# Mutations in a minibinder against arsenate reductase

The target is arsenate reductase from Actinomycetes.

Target sequence: MDSLLTTDACTLPTTDRPLRLAEFDDLFETSVHQAEFAGDLVRLQLTGEVGLEARVRDLAERESACCSFFTFELTGDDEHLTLDISVLPQHRDLLDDLAARARRLSA

Starting binder sequence: SKELERKIKKVYKRFERYQDKLDKLWAQRKKAKAKGEDGAKEVAKINKQIAKYLAKRNAAIVEHRELKAKYKAQQ

Predicted structure:
Amino acid sequence: MDSLLTTDACTLPTTDRPLRLAEFDDLFETSVHQAEFAGDLVRLQLTGEVGLEARVRDLAERESACCSFFTFELTGDDEHLTLDISVLPQHRDLLDDLAARARRLSA
Amino acid sequence: SKELERKIKKVYKRFERYQDKLDKLWAQRKKAKAKGEDGAKEVAKINKQIAKYLAKRNAAIVEHRELKAKYKAQQ
């Protein structure tokens, strides 16, 4: 179930992956209030403290620098931020696992 | 340096402890939420603990990232 910890598609050292996932879990627990799941796209609606957009952008950029399977698109501002996460078809299982975490923690 | 490697290992162990606690709290909250209104007080207590351990774990993540950056700069 934890394909995000074991995938060969990411260059992040294996020992760093639990910490990166924990950063996503924090976002899901604290800031996501709505999540929509549509196959190869997950759309998250976020709100939070001042600086949320910068924090999310930093996380997405760091993830993209080491792992090329997710595409992140941010729109909006700190009060109404939308994060779209998508994958190529061969990485659908990675998005499914991330989406399961988001569903579990944002409810 | 050897000092820096030791610090990195220590903070990673702290992260693991907090993450293990959070994983258990999230599982407990899922069960309490399944009770509906009957579990609402339990959920509130669990949420307070989650907030506490999130703060501790997030501080460990930041420290770990900072130490790793220092280690790489010394290479």
């Amino acid at each position: 179930m934890d394909s995000l910890l074991t995938t060969d598609a990411c260059t992040l050292p294996t020992t760093d992956r639990p910490l990166r996932l924990a950063e996503f879990d924090d976002l899901f627990e604290t800031s996501v209030h709505q999540a929509e799941f549509a196959g190869d796209l997950v759309r998250l609606q976020l709100t939070g403290e001042v600086g949320l957009e910068a924090r999310v952008r930093d996380l997405a950029e760091r993830e993209s620098a080491c792992c090329s399977f997710f595409t992140f698109e941010l729109t909006g501002d700190d009060e109404h931020l939308t994060l779209d996460i998508s994958v190529l078809p061969q990485h659908r299982d990675l998005l499914d696992d991330l989406a399961a975490r988001a569903r579990r923690l944002s409810a | 340096s050897k000092e820096l490697e030791r610090k990195i290992k220590k903070v990673y162990k702290r992260f693991e402890r907090y993450q293990d606690k959070l994983d258990k709290l999230w599982a407990q909250r899922k069960k309490a939420k399944a009770k509906g209104e009957d579990g609402a007080k339990e959920v509130a207590k669990i949420n307070k603990q989650i907030a506490k351990y999130l703060a501790k774990r997030n501080a460990a993540i930041v420290e770990h990232r900072e130490l790793k950056a220092k280690y790489k700069a010394q290479q």

All structures and outcomes here are computed predictions, and none is measured.

## L54P

What happens when proline replaces Leu54 in the binder's second helix?

L54P is predicted to impair binding, so the starting design remains the incumbent. Leu54 rests against target Glu29, whereas the mutant cannot be placed reliably on the target. Proline tends to disrupt helices, and the loss of leucine's nonpolar packing may also matter.

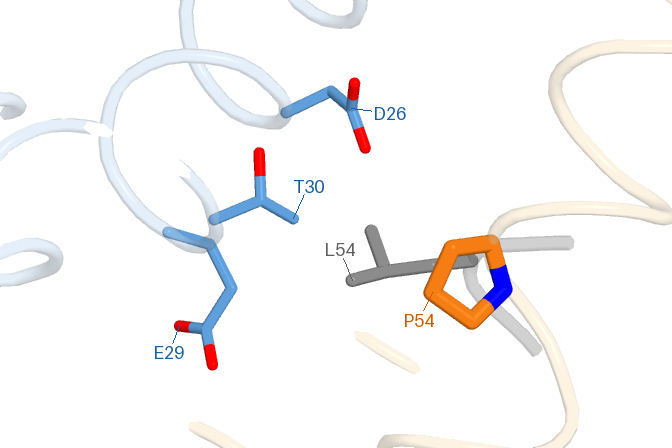
L54P overlaid on the incumbent's pose, with the old side chain gray, the new one orange, and target Asp26, Glu29 and Thr30 blue. The close-ups each come from a single predicted structure, whose polar contacts are dashed; the text follows the consensus of the predictions, so the two can differ.

## K33H

How does histidine fare in place of Lys33 in the binder's first helix?

Predicted affinity falls with K33H. Lys33 only grazes Ala107 in a target loop, and the mutant's binding position is uncertain. So faint a contact does not explain the result.

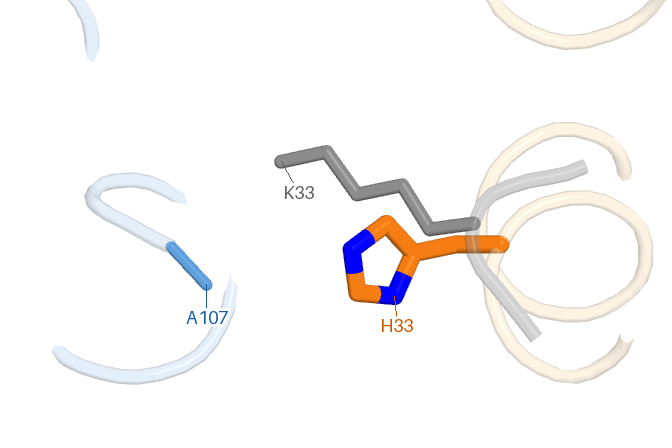
K33H beside target Ala107.

## R65E

What does reversing the charge of binder Arg65 do?

The calculation disfavors R65E. This second-helix arginine forms a salt bridge with target Glu23, despite lying near the positive target Arg62. No dependable complex emerges for the mutant, but glutamate would plausibly turn the attraction to Glu23 into repulsion.

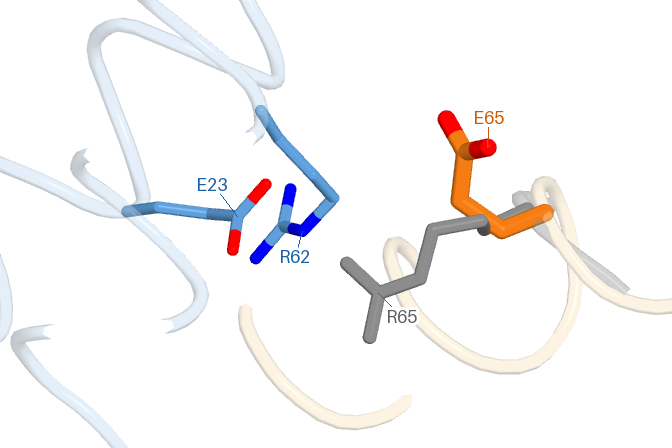
R65E overlaid on the incumbent's pose, with target Glu23 and Arg62.

## N58D

What if Asn58, in the binder's second helix, becomes aspartate?

N58D is predicted to impair binding. Asn58 makes a hydrogen bond with target Asp26, while the mutant's contacts are unresolved. Aspartate has a similar shape but lacks the amide hydrogen-bond donor, and its negative charge probably sits poorly beside another carboxylate.

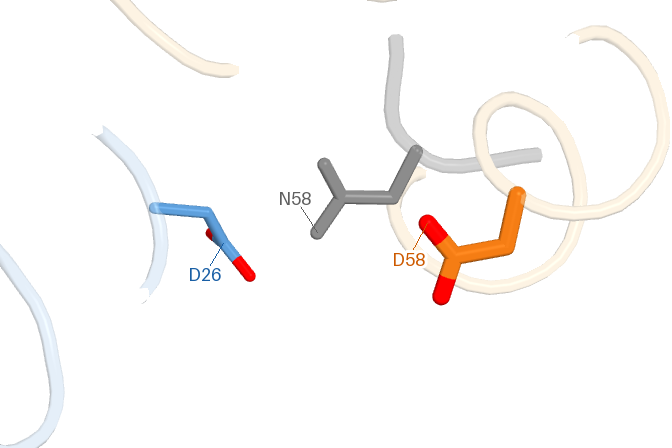
N58D beside target Asp26.

## R57H

How does histidine compare with the binder's Arg57?

Predicted affinity falls with R57H. From the second helix, arginine lies against target Ala22 and donates a hydrogen bond to its backbone. The shorter, stiffer histidine may be unable to do the same, though there is no reliable pose to confirm this.

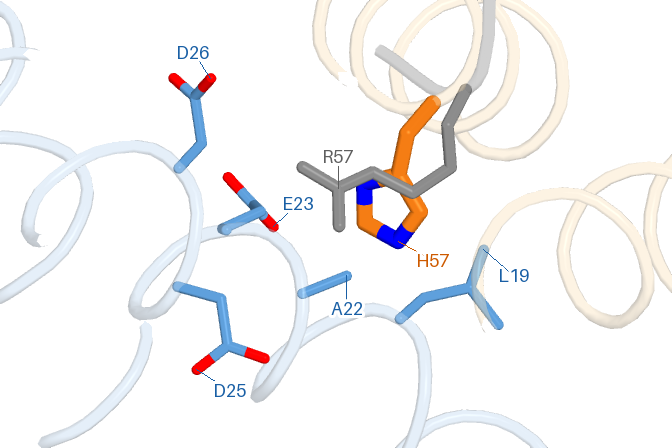
R57H overlaid on the incumbent's pose, with target Leu19, Ala22, Glu23, Asp25 and Asp26.

## L54Y

What comes of putting tyrosine at binder position 54?

L54Y is disfavored by the calculation. Leucine's contact with target Glu29 gives way to an uncertain binding arrangement. A bulky ring with a polar tip may fit this spot less well than a compact aliphatic side chain.

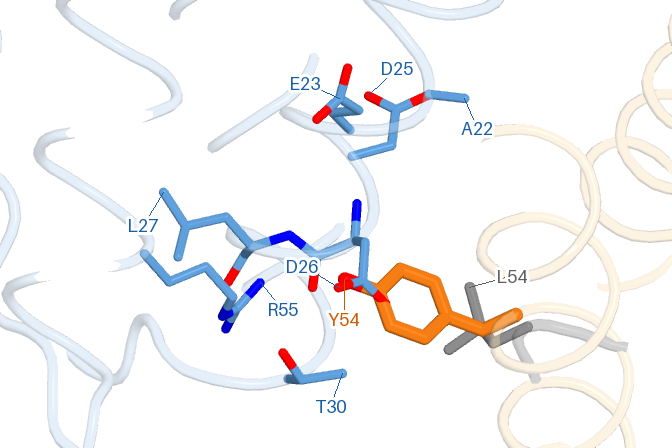
L54Y overlaid on the incumbent's pose, with target residues including Asp25, Asp26, Thr30 and Arg55.

## Y12I

What changes when isoleucine replaces Tyr12 in the binder's first helix?

Y12I leaves predicted affinity about the same, and the incumbent stays. Tyrosine packs against target Leu19, while isoleucine only brushes Thr15, Asp16 and Leu19.

Elsewhere, binder His64 gains packing and a hydrogen bond with target Asp16. However, binder Trp26 loses its packing with target Leu105, binder Arg29 its salt bridge to target Glu29, and binder Arg57 its hydrogen bond to the target's Ala22 backbone. These gains and losses may roughly cancel.

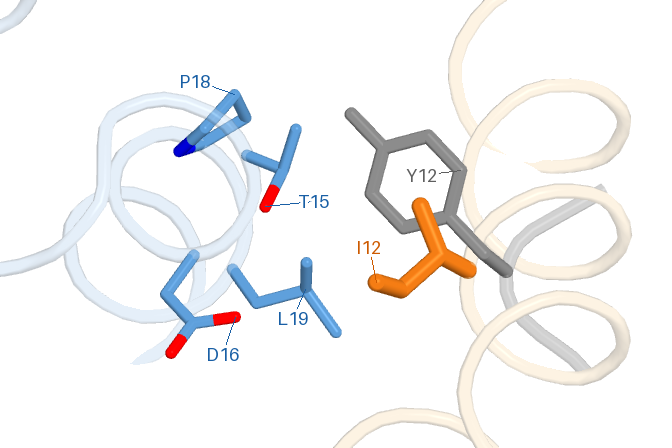
Y12I with target Thr15, Asp16, Pro18 and Leu19.

## I61N

How does the binder respond to asparagine in place of Ile61?

I61N is predicted to impair binding. This second-helix isoleucine nestles against target Leu19 and Glu23. The mutant has no well-defined placement, but a small polar amide is probably a poor partner for the hydrophobic Leu19.

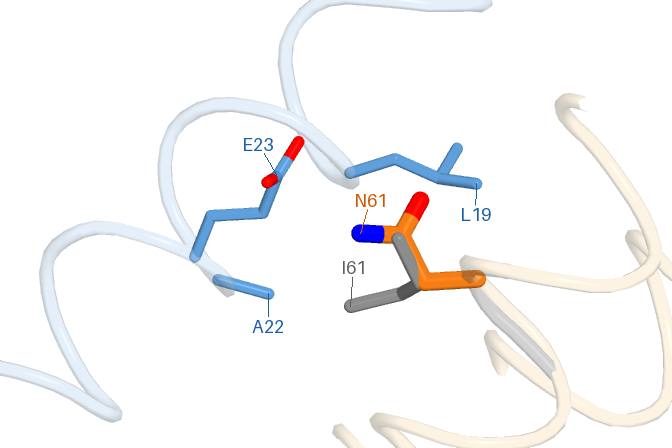
I61N overlaid on the incumbent's pose, with target Leu19, Ala22 and Glu23.

## R65G

What if binder Arg65 is reduced to glycine?

Predicted affinity falls with R65G. The mutant complex is uncertain, but glycine has no side chain to bridge to target Glu23 and also tends to loosen helices. Taken with R65E, this suggests that the salt bridge is worth keeping.

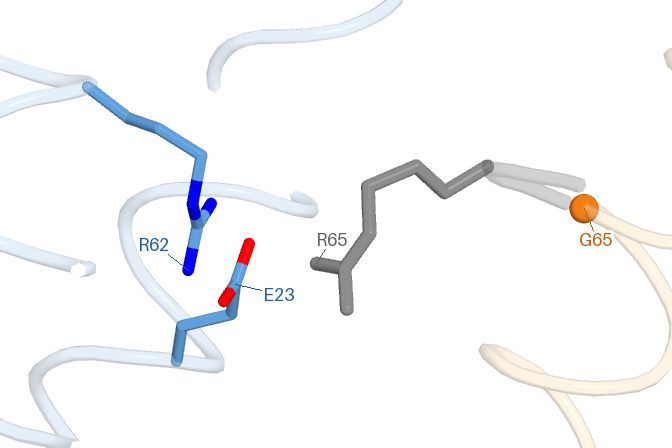
R65G with target Glu23 and Arg62.

## R57L

How does leucine do at binder position 57?

The calculation disfavors R57L, and the starting design is still the incumbent. Leucine could in principle touch target Ala22, but its side chain cannot supply arginine's hydrogen bond. The mutant's contacts remain unknown; the results for both leucine and histidine suggest that arginine's reach or charge suits this acidic surface.

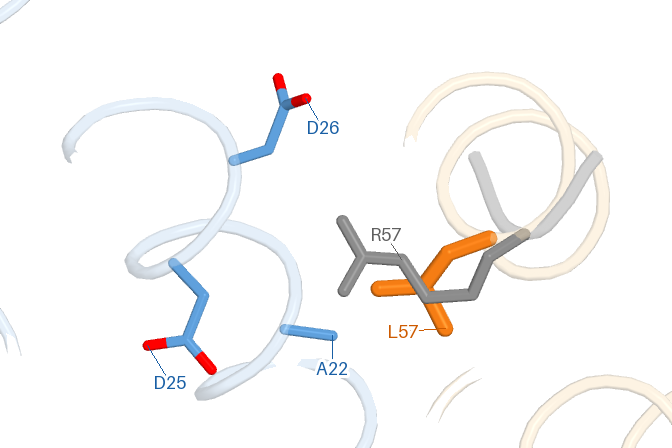
R57L overlaid on the incumbent's pose, with target Ala22, Asp25 and Asp26.

## N58M

What happens when methionine replaces binder Asn58?

Predicted affinity rises sharply with N58M, and this design becomes the incumbent. The hydrogen bond to target Asp26 is replaced by packing against the same residue. Flexible and uncharged, methionine may mold to the surface without the repulsion expected from aspartate. It also favors helices more than asparagine or aspartate does.

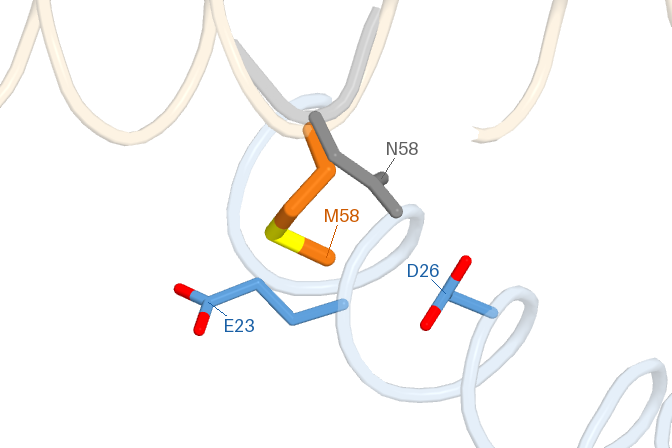
N58M with target Glu23 and Asp26.

## W26Y

What does exchanging Trp26 for tyrosine do in the binder's first helix?

W26Y is predicted to improve binding and joins N58M in the incumbent. Tyrosine keeps tryptophan's contact with target Leu105 but lacks its hydrogen bond to target Glu29. Meanwhile, binder Met58 gains packing against target Glu23. The smaller ring may let the helices settle more comfortably, and the hydrogen bond appears dispensable.

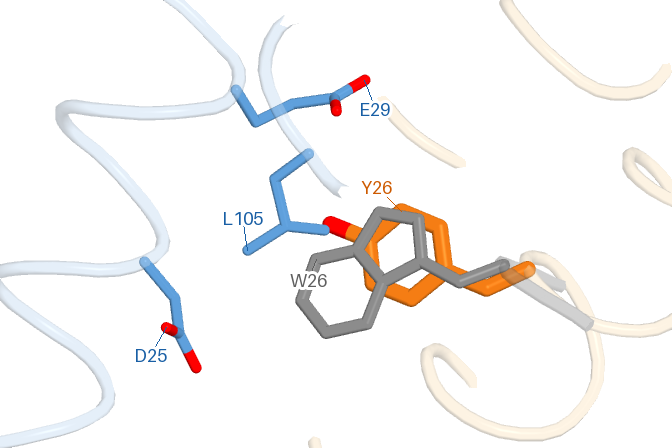
W26Y with target Asp25, Glu29 and Leu105.

## L54K

How does lysine fare in place of binder Leu54?

Predicted affinity falls steeply with L54K, so leucine stays. Where leucine packs against target Glu29, lysine forms a salt bridge with it. Yet binder Arg29 loses its own bridge to that glutamate, and binder Tyr26 and Met58 lose their packing with target Leu105 and Glu23, respectively. Lysine seems to compete for an acid that already has a partner, unsettling the wider interface.

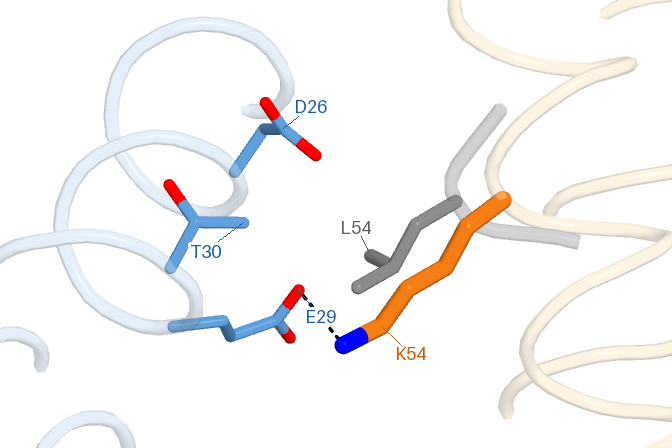
L54K with target Asp26, Glu29 and Thr30.

## Y26V

What if the binder's Tyr26 shrinks to valine?

Predicted binding is essentially unchanged by Y26V, and the incumbent keeps tyrosine. Valine still reaches target Leu105. Binder Lys33 gains a hydrogen bond to the backbone of target Ala107, while binder Arg65 stops packing against target Arg62. Position 26 appears to work through hydrophobic contact without requiring an aromatic ring.

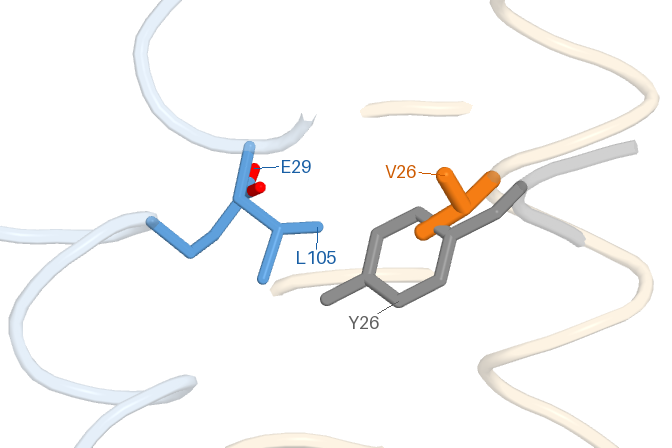
Y26V with target Glu29 and Leu105.

## I61P

What is the effect of proline at binder position 61?

I61P is predicted to impair binding and is not carried forward. In the incumbent, isoleucine touches target Leu19, Ala22 and Glu23; proline loses the Ala22 contact. Target Glu29 also changes binder partners, losing its salt bridge with Arg29 while gaining one with Arg57 and a hydrogen bond with Tyr26. As with asparagine, reduced hydrophobic coverage may be responsible, here perhaps compounded by helix distortion.

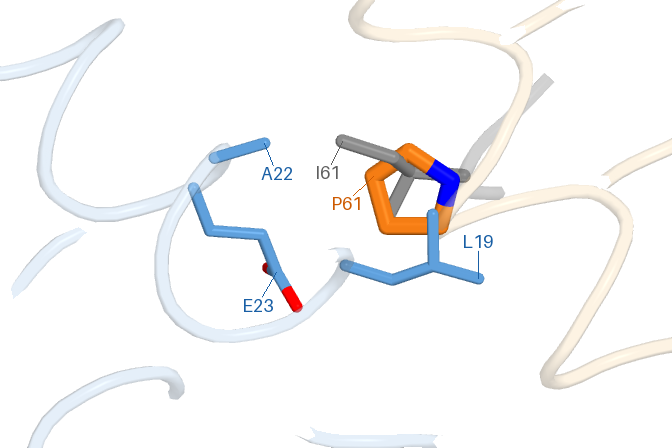
I61P with target Leu19, Ala22 and Glu23.

## Q19S

How does serine compare with Gln19 in the binder's first helix?

Q19S is favored by the calculation and enters the incumbent. Glutamine only skims target Ala22, and serine makes no consistent contact with the target. Binder Tyr12, however, gains a hydrogen bond to the backbone of target Thr15. The benefit may be indirect, with the smaller side chain giving the helix room to adjust.

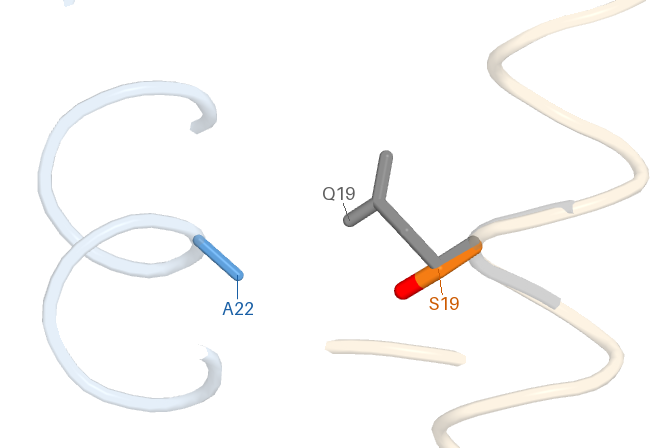
Q19S beside target Ala22.

## Q19S, W26Y and N58M together

Which design ranks highest overall?

The design carrying Q19S, W26Y and N58M does. Its predicted binding is far better than that of the start, and its interface is modelled with confidence.

Final sequence: SKELERKIKKVYKRFERYSDKLDKLYAQRKKAKAKGEDGAKEVAKINKQIAKYLAKRMAAIVEHRELKAKYKAQQ

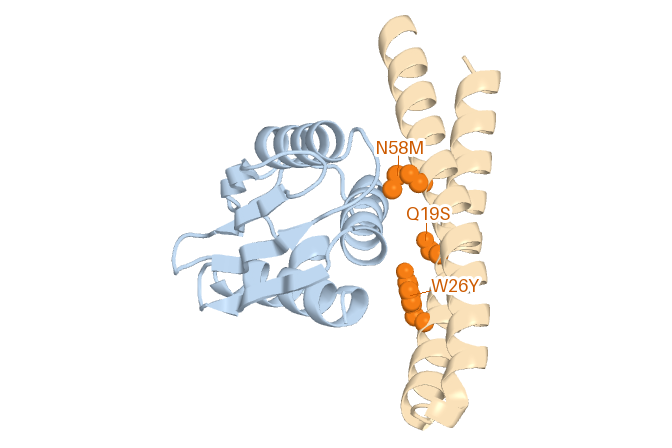
The whole final complex, with the target pale blue, the binder pale orange, and the side chains changed by Q19S, W26Y and N58M as orange spheres.

What does this target want from a binder?

The predictions favor close packing around target Leu19 and Ala22, supplied by binder Tyr12, Phe15, Arg57, Ile61 and His64. Nearby, they favor positive side chains paired with acids: binder Arg29, Arg65 and Lys68 with target Glu29, Glu23 and Asp16, respectively.

The acidic surface also takes nonpolar partners in these models. Binder Ile50 and Leu54 lie against target Glu29, and binder Met58 covers target Glu23 and Asp26. At binder position 26, tyrosine or valine serves about equally against target Leu105, while at binder position 19 the small serine is preferred to glutamine.

The calculations argue against acids at binder positions 58 and 65, proline at 54 or 61, glycine at 65, asparagine at 61, tyrosine at 54, and the tested replacements for Lys33 and Arg57. They also strongly disfavor lysine at 54, where a new salt bridge comes at the expense of existing contacts.